# Designing a nanobody against ribosomal protein bL21

The target was large ribosomal subunit protein bL21 from an Anaerolineales bacterium.

Target sequence: MKFAIVESGGKQYRAVEGTTIDVDRLAHEVGKKFDFERVLLVADGDTVSVGTPTVSVKVSATVVDHIKGPKVLSFKYRPKKRIRVRGGNRAHYTRLKIESIG

Starting nanobody, numbered sequentially along the chain: QVQLQESGGGLVQAGDSLRLSCTTSGSTFIPYLMGWFRQAPGEEREFGASITSRGRTTYADSVKGRFTISRDNAKNTVYLQMNSLKAEDTAVYYCAAIIYGRGGYDEVNLYWGQGTQVTVSS

Backbone model:
């Protein structure tokens, strides 16, 4: 199986050609094609390239969509009577299609 | 918090065997992939062997038939049994693990051990 480990937004993701991944939100517009700036590892059957810190193999992706994750309730703790104040957040993701590895 | 600790390296003669171990700590998941890589002086780190959480193994051509990778999930440990060692097997051997992150199967983390020296003399 051919895959790469790519870095985006300080996190690492497993990328397989022809699949989609959801990464932390990027500023790219939907439809934009780009190469990941940092590729940490590429595995292709018996061959593995490992970066120190990165490999020179290109991993290309296309922005498919910008999506929100599940709503996460947040709590604010107040010392008077341990009152909890609830609000909602949703993490923002960018869905990428992995076009090619190498 | 996730740490990989290699052990079992040393100095041996050609034809000898060694067994390397790598124990993973600080993870709540069984690693998706564990593997052994090696780096000879002045060379790039190269793949040796890997094993998936389902037990599928992959070997570099240079070690096929001589090295066997296995894992004991109860001990969070992966092993590399190295038989019929040759001088060209001399390297620092690094354990690596790919572990799913909290963001699901897309997010992963690649962890490396500190390395253990294997030296094979003639």
């Amino acid at each position: 199986m051919k895959f790469a480990i790519v870095e985006s937004g300080g996190k690492q993701y497993r990328a397989v050609e022809g699949t989609t991944i959801d990464v932390d939100r990027l500023a790219h517009e939907v439809g934009k094609k780009f190469d990941f700036e940092r590729v940490l590892l590429v595995a292709d059957g018996d061959t593995v390239s490992v970066g120190t810190p990165t490999v020179s193999v290109k991993v290309s992706a296309t922005v498919v969509d910008h999506i929100k994750g599940p709503k996460v309730l947040s709590f604010k703790y107040r010392p008077k009577k341990r009152i909890r104040v609830r609000g909602g957040n949703r993490a923002h993701y960018t869905r990428l299609k992995i076009e090619s590895i190498g | 918090q996730v740490q990989l600790q290699e052990s079992g390296g040393g100095l041996v003669q050609a034809g000898d065997s060694l067994r390397l171990s790598c124990t993973t700590s600080g993870s709540t998941f069984i690693p998706y992939l564990m593997g052994w890589f090696r780096q000879a002086p002045g060379e790039e780190r190269e793949f040796g062997a890997s094993i998936t959480s389902r037990g599928r193994t992959t070997y570099a051509d240079s070690v096929k038939g001589r090295f066997t990778i296995s894992r004991d999930n109860a001990k969070n440990t992966v092993y590399l049994q190295m038989n019929s060692l040759k001088a060209e097997d001399t390297a620092v051997y690094y354990c690596a693990a790919i572990i799913y992150g909290r963001g699901g199967y897309d997010e992963v983390n690649l962890y490396w051990g500190q390395g253990t020296q294997v030296t094979v003399s003639s």

All structures and binding effects described here were predicted by computation, not measured in a laboratory.

## Variant 1

The first edit put phenylalanine in place of Tyr100, a residue in the nanobody's CDR3 loop that grazed target Arg14. The variant was predicted to bind much more weakly than the baseline, the best design so far. It could not be placed reliably on the target, a result that so marginal a contact did not explain.

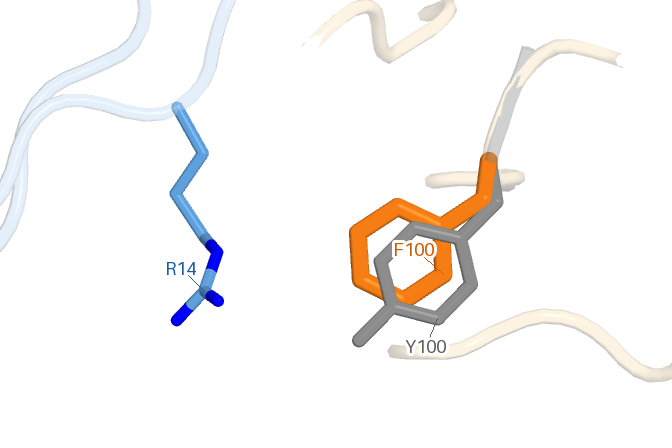
Phenylalanine (orange) in place of Tyr100 (gray), with target Arg14 (blue). The close-ups each come from a single predicted structure, whose polar contacts are dashed; the description keeps to bonds found in a majority of the models.

## Variant 2

Aspartate replaced CDR1 Tyr32, which lay against target Arg14. Predicted affinity was far lower, and no dependable complex emerged. Although aspartate could in principle pair with arginine, the lost ring packing may have mattered more in this design.

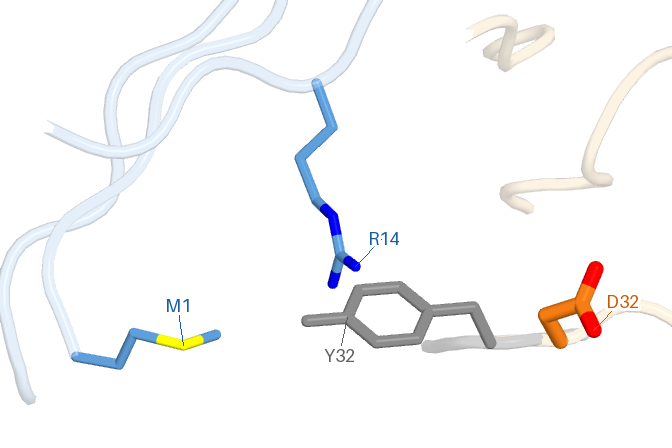
Aspartate in place of Tyr32, with target Met1 and Arg14.

## Variant 3

Phenylalanine took the place of CDR3 Leu110, which touched target Leu41 and hydrogen-bonded through its backbone to target Gln12. Predicted affinity was essentially unchanged, and the baseline stood. The ring kept both contacts and reached target Val50, but binder Ile98 lost target Phe3 and binder Val108 lost target Arg14. Gains and losses probably cancelled.

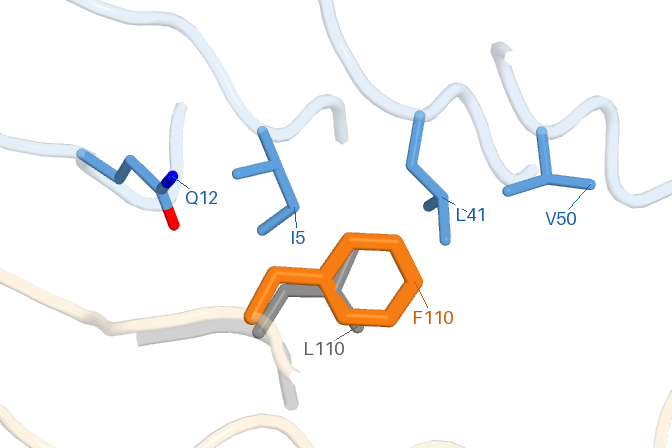
Phenylalanine in place of Leu110, with target Ile5, Gln12, Leu41 and Val50.

## Variant 4

Threonine replaced CDR3 Val108, which nestled against target Ile5, Gln12, Tyr13 and Arg14 and shared a backbone hydrogen bond with Gln12. The calculation strongly disfavored the edit and left the binding position uncertain. Threonine is shaped like valine, so the likely cost was a polar hydroxyl where a methyl group had been packed.

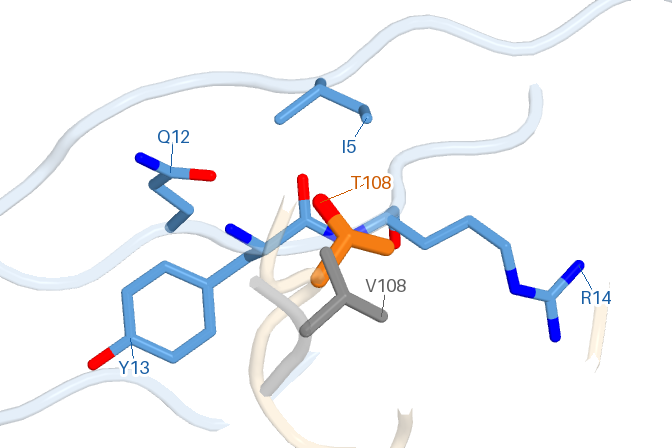
Threonine in place of Val108, overlaid on the baseline pose, with target Ile5, Gln12, Tyr13 and Arg14.

## Variant 5

This variant had isoleucine in place of CDR1 Leu33, which brushed target Phe3, and leucine in place of CDR3 Asp106. The aspartate touched target Ile21 and hydrogen-bonded to the backbones of target Arg14 and Asp22, despite sharing the latter's charge. The predicted effect was strongly negative, with no trustworthy binding arrangement. Losing the aspartate's polar group may have contributed, but this pair could not separate the edits.

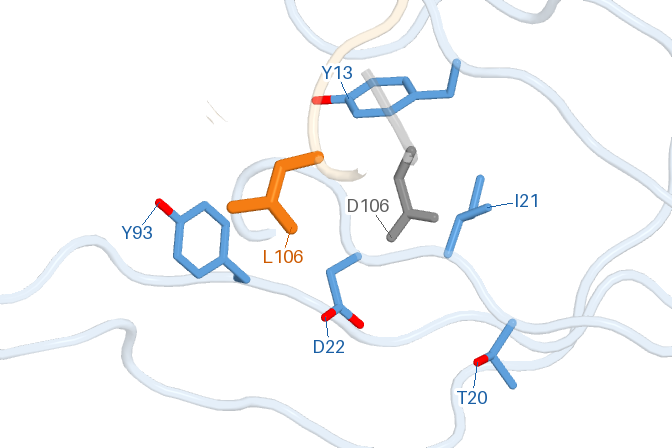
Leucine in place of Asp106, with target Tyr13, Thr20, Ile21, Asp22 and Tyr93.

## Variant 6

Valine in place of Leu33, at the edge of target Phe3, was combined with serine in place of CDR3 Glu107, which rested on target Lys11 and Tyr13. The variant was predicted to bind far more weakly and had no well-defined pose. Both edits shortened side chains, and either might have loosened the fit.

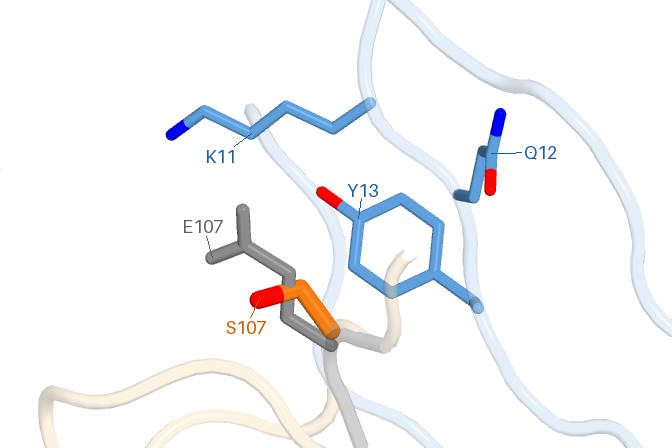
Serine in place of Glu107, with target Lys11, Gln12 and Tyr13.

## Variant 7

Histidine replaced Val108, the residue seated against target Ile5 and the strand from Gln12 to Arg14. Predicted affinity was much lower, and the model could not settle on a complex. A larger, polar ring probably fitted poorly into a space suited to valine.

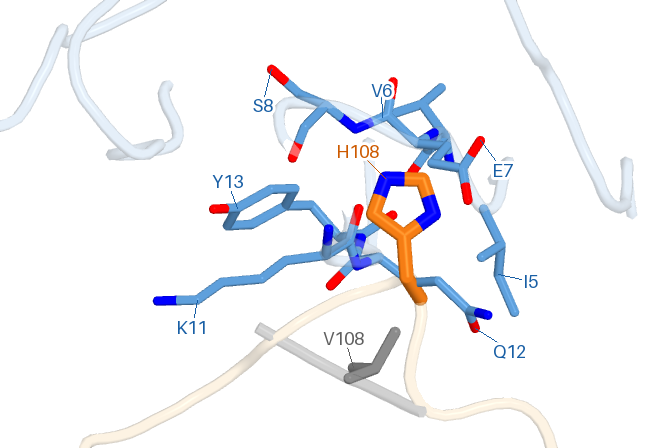
Histidine in place of Val108, overlaid on the baseline pose, with nearby target residues including Ile5, Gln12 and Tyr13.

## Variant 8

Leucine took the place of CDR3 Ile98, which contacted target Phe3 and Ile5. The edit was heavily disfavored by the calculation, and the placement became unreliable. Because the two residues are equally large and similarly hydrophobic, shape was the likely cause: isoleucine branches closer to the backbone.

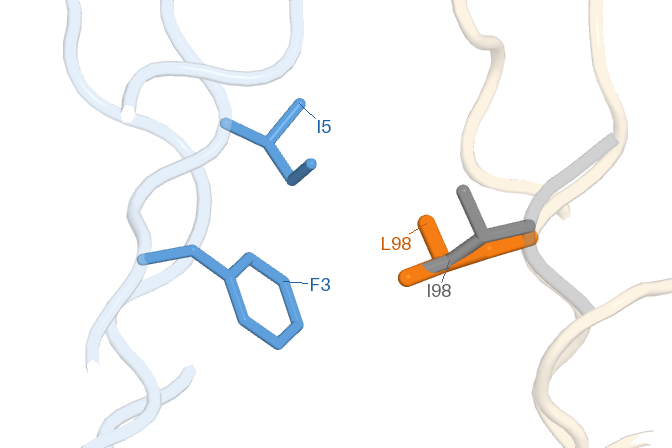
Leucine in place of Ile98, with target Phe3 and Ile5.

## Variant 9

Phenylalanine replaced Glu107 alongside target Lys11 and Tyr13. The variant was predicted to bind much more weakly, and no credible pose was found. A rigid, neutral ring presumably could not stand in for a flexible acidic chain beside a lysine.

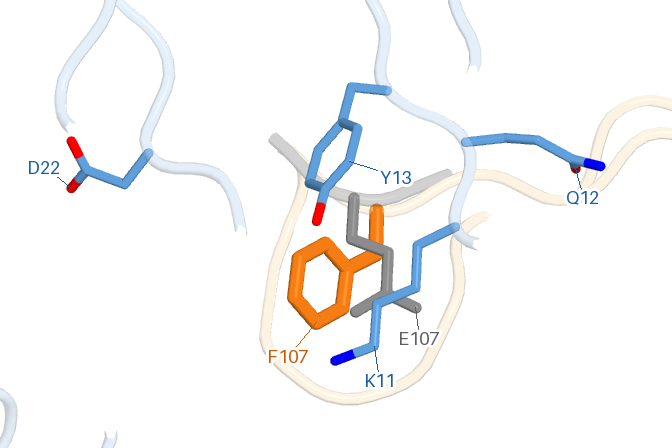
Phenylalanine in place of Glu107, with target Lys11, Gln12, Tyr13 and Asp22.

## Variant 10

Leucine went in place of Glu107 and proline in place of Val108, two neighbors that together covered the target strand from Lys11 to Arg14. The predicted effect was strongly negative, and the complex was poorly defined. Proline lacks a backbone NH and may have disrupted pairing with target Gln12, although the loss of glutamate could also have been responsible.

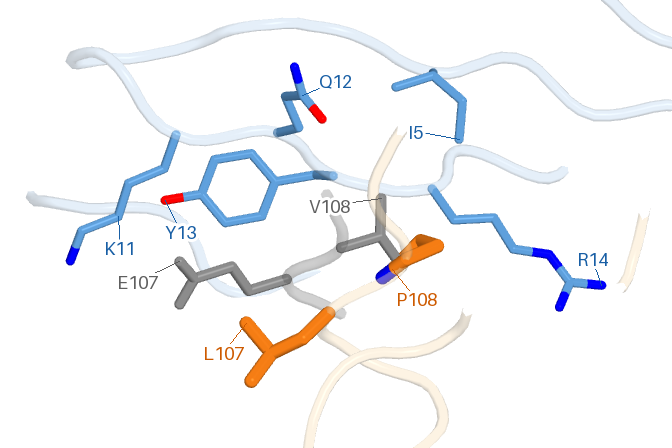
Leucine in place of Glu107 and proline in place of Val108, with target Ile5 and Lys11 through Arg14.

## Variant 11

Glutamine replaced Tyr32, whose ring leaned on target Arg14. Predicted affinity was lower, again without a reliable pose. The drop was smaller than with aspartate, but both results suggested that the ring helped in the starting design.

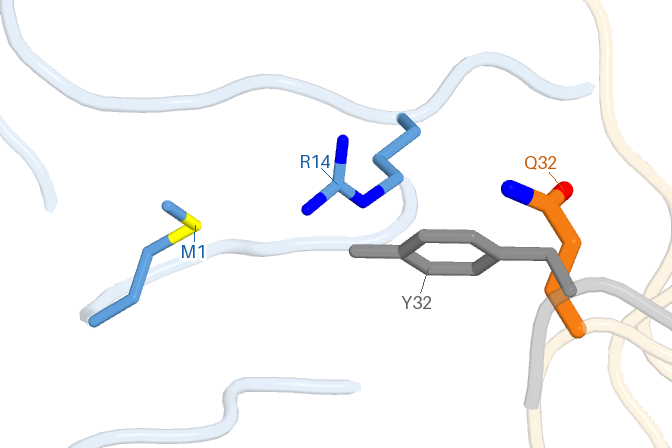
Glutamine in place of Tyr32, with target Met1 and Arg14.

## Variant 12

Histidine took the place of CDR3 Gly104, which had no lasting contact with the target. The variant was predicted to bind more tightly and became the baseline. His104 lay against target Tyr93, and framework Arg45 of the binder gained contact with target Val50. Adding a ring where there had been no side chain probably extended the interface.

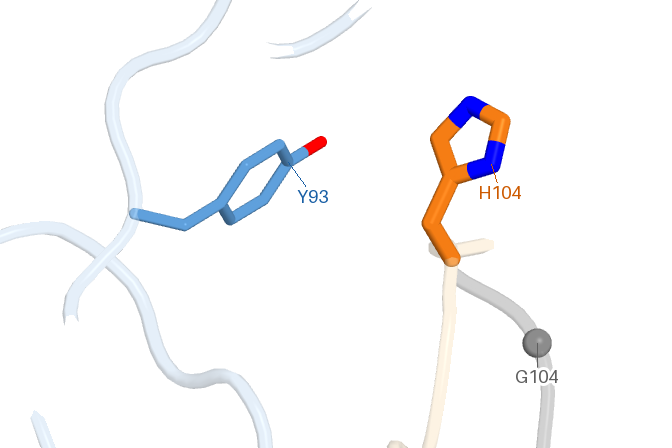
Histidine in place of Gly104, with target Tyr93.

## Variant 13

Leucine alone replaced Asp106, which touched target Ile21 and hydrogen-bonded to the backbones of target Arg14 and Asp22. The calculation strongly disfavored it and gave no convincing complex. Leucine's side chain cannot form hydrogen bonds, a plausible reason for the loss. This edit might therefore have been enough to account for variant 5.

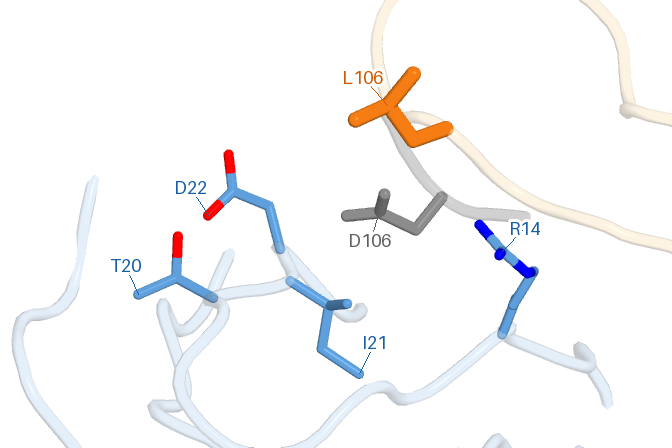
Leucine in place of Asp106, with target Arg14, Thr20, Ile21 and Asp22.

## Variant 14

Tryptophan replaced Leu33, which only just reached target Phe3. Predicted affinity was far higher, and this variant became the baseline, carrying Trp33 and His104. The indole ring pressed against target Phe3, Leu41 and Val48. It apparently covered a hydrophobic patch that leucine had been too small to fill.

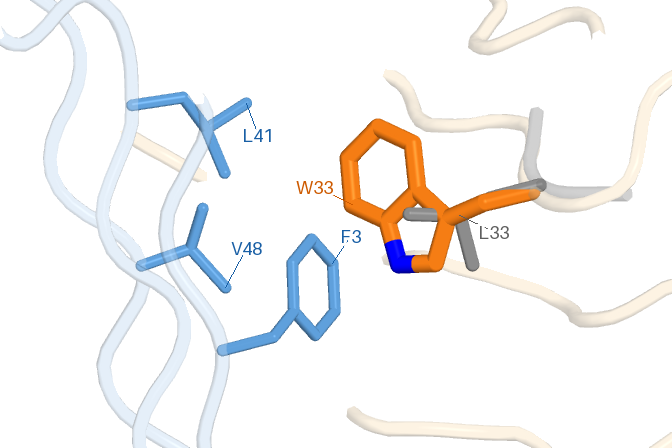
Tryptophan in place of Leu33, with target Phe3, Leu41 and Val48.

## Variant 15

Aspartate took the place of Glu107, shortening the side chain that lay on target Lys11 and Tyr13. The variant was predicted to bind far more weakly. Asp107 merely skimmed target Gln12 and Tyr13. Binder Tyr32 also lost a hydrogen bond to target Arg14, and His104 lost contact with target Asp22 and Tyr93. Since the charge was conserved, glutamate's reach seemed to matter.

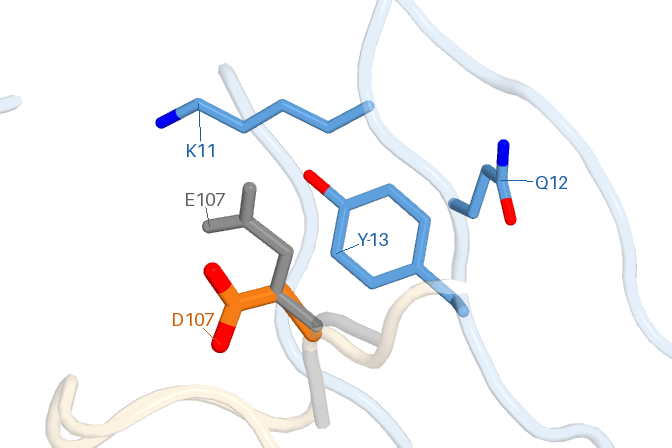
Aspartate in place of Glu107, with target Lys11, Gln12 and Tyr13.

## Variant 16

Isoleucine replaced Asp106, the neighbor of target Ile21 that hydrogen-bonded to the backbones of target Arg14 and Asp22. The predicted effect was negative. Ile106 touched Ile21 and Asp22 but made neither hydrogen bond, and binder Val108 lost contact with Arg14. As with leucine, removing the repulsion from Asp22 apparently did not repay the lost polar interactions.

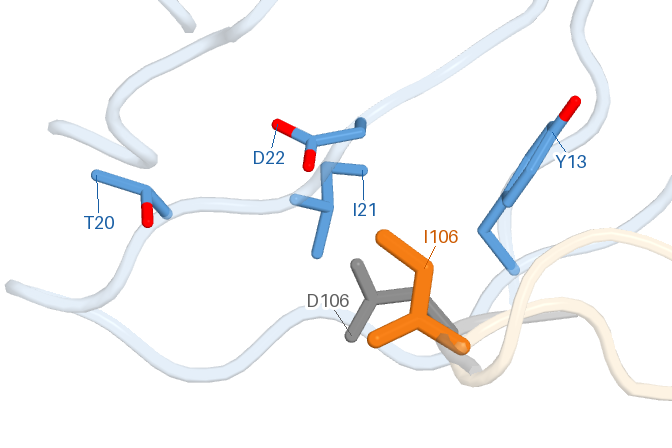
Isoleucine in place of Asp106, with target Tyr13, Thr20, Ile21 and Asp22.

## Variant 17

Leucine replaced CDR2 Tyr59, which made only glancing contact with target Asp46. The predicted effect was about neutral, so the baseline was kept. Leu59 was just as peripheral, which suggested that this side chain contributed little. The hydrogen bond from binder Tyr32 to target Arg14 disappeared at no evident cost.

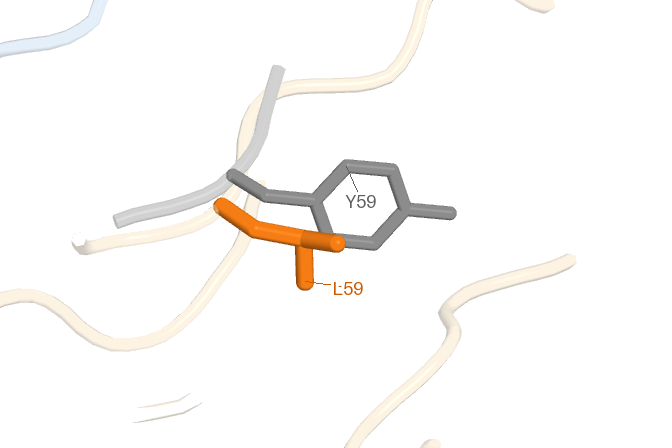
Leucine in place of Tyr59, with no target residue near enough to be drawn.

## Variant 18

Glutamate went in place of Tyr32, which lay against and hydrogen-bonded to target Arg14, and asparagine in place of CDR2 Thr58, which touched target Asp46. The pair was favored by the calculation, and both edits entered the baseline.

Glu32 made no persistent target contact. Asn58 touched target Gly45 and Asp46 and hydrogen-bonded to both, reaching Gly45 through that residue's backbone. The backbone of binder Tyr59 also gained a hydrogen bond to Asp46. This network was a plausible source of the gain, but neither edit was tested alone. The ring at position 32 was evidently dispensable in this setting.

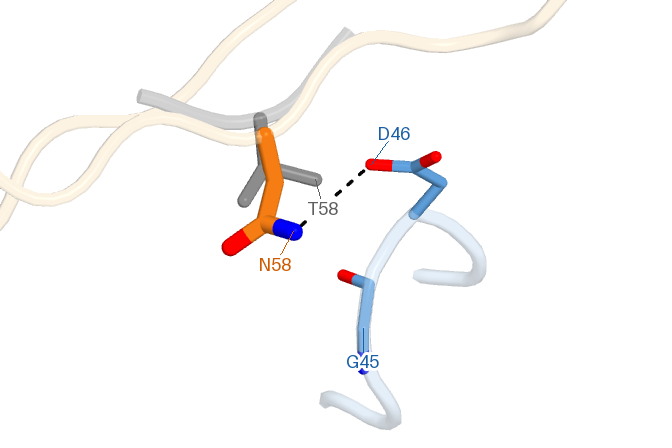
Asparagine in place of Thr58, with target Gly45 and Asp46.

## Variant 19

Tyrosine replaced CDR2 Thr52 and proline replaced Tyr100; neither old residue had a stable target contact in this baseline. Predicted affinity was about the same, and the edits were not kept. Tyr52 reached target Phe3 and Pro100 made no lasting contact, while binder Val108 lost target Ile5, perhaps offsetting the gain. Unlike variant 1, this design tolerated the loss of Tyr100.

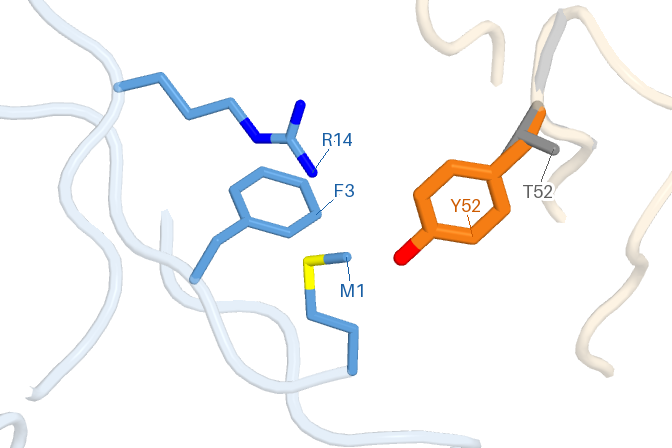
Tyrosine in place of Thr52, with target Met1, Phe3 and Arg14.

## The final design

The best design was variant 18, which carried Glu32, Trp33, Asn58 and His104. It was predicted to bind far more tightly than the starting nanobody, and its interface was modelled with confidence.

Final sequence: QVQLQESGGGLVQAGDSLRLSCTTSGSTFIPEWMGWFRQAPGEEREFGASITSRGRTNYADSVKGRFTISRDNAKNTVYLQMNSLKAEDTAVYYCAAIIYGRGHYDEVNLYWGQGTQVTVSS

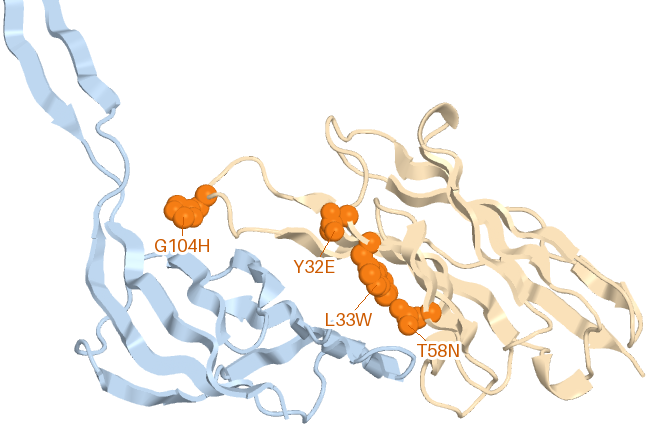
The final complex, with the target pale blue, the binder pale orange and the changed side chains as orange spheres.

## What this target wants from a binder

The predictions favored broad coverage of the hydrophobic face formed by target Phe3, Ile5, Leu41, Val48 and Val50. A large aromatic side chain at binder position 33 gave the greatest predicted gain, while position 98 preferred isoleucine to leucine. Leu110 and the framework residues Phe37, Arg45, Phe47 and Trp112 completed this cover.

Along the target strand from Lys11 to Arg14 and the adjoining Ile21 and Asp22, the calculations favored a precise CDR3 fit: hydrogen-bonding aspartate at 106, long acidic glutamate at 107 and small nonpolar valine at 108. The backbones of binder residues 108 and 110 were bonded to target Gln12.

At the edges, the favored design placed a histidine ring at 104 against target Tyr93. It met the target's Gly45–Asp46 loop with polar groups: the Asn58 amide, the Tyr59 backbone and a salt bridge from Lys64.

The predictions argued against aliphatic replacements at 106, a shorter or aromatic residue at 107, and polar residues at 108. Tolerance at positions 32 and 100 varied with the substitution and the surrounding design, and extra contacts at 52 or 110 brought no predicted benefit in variants that lost packing elsewhere.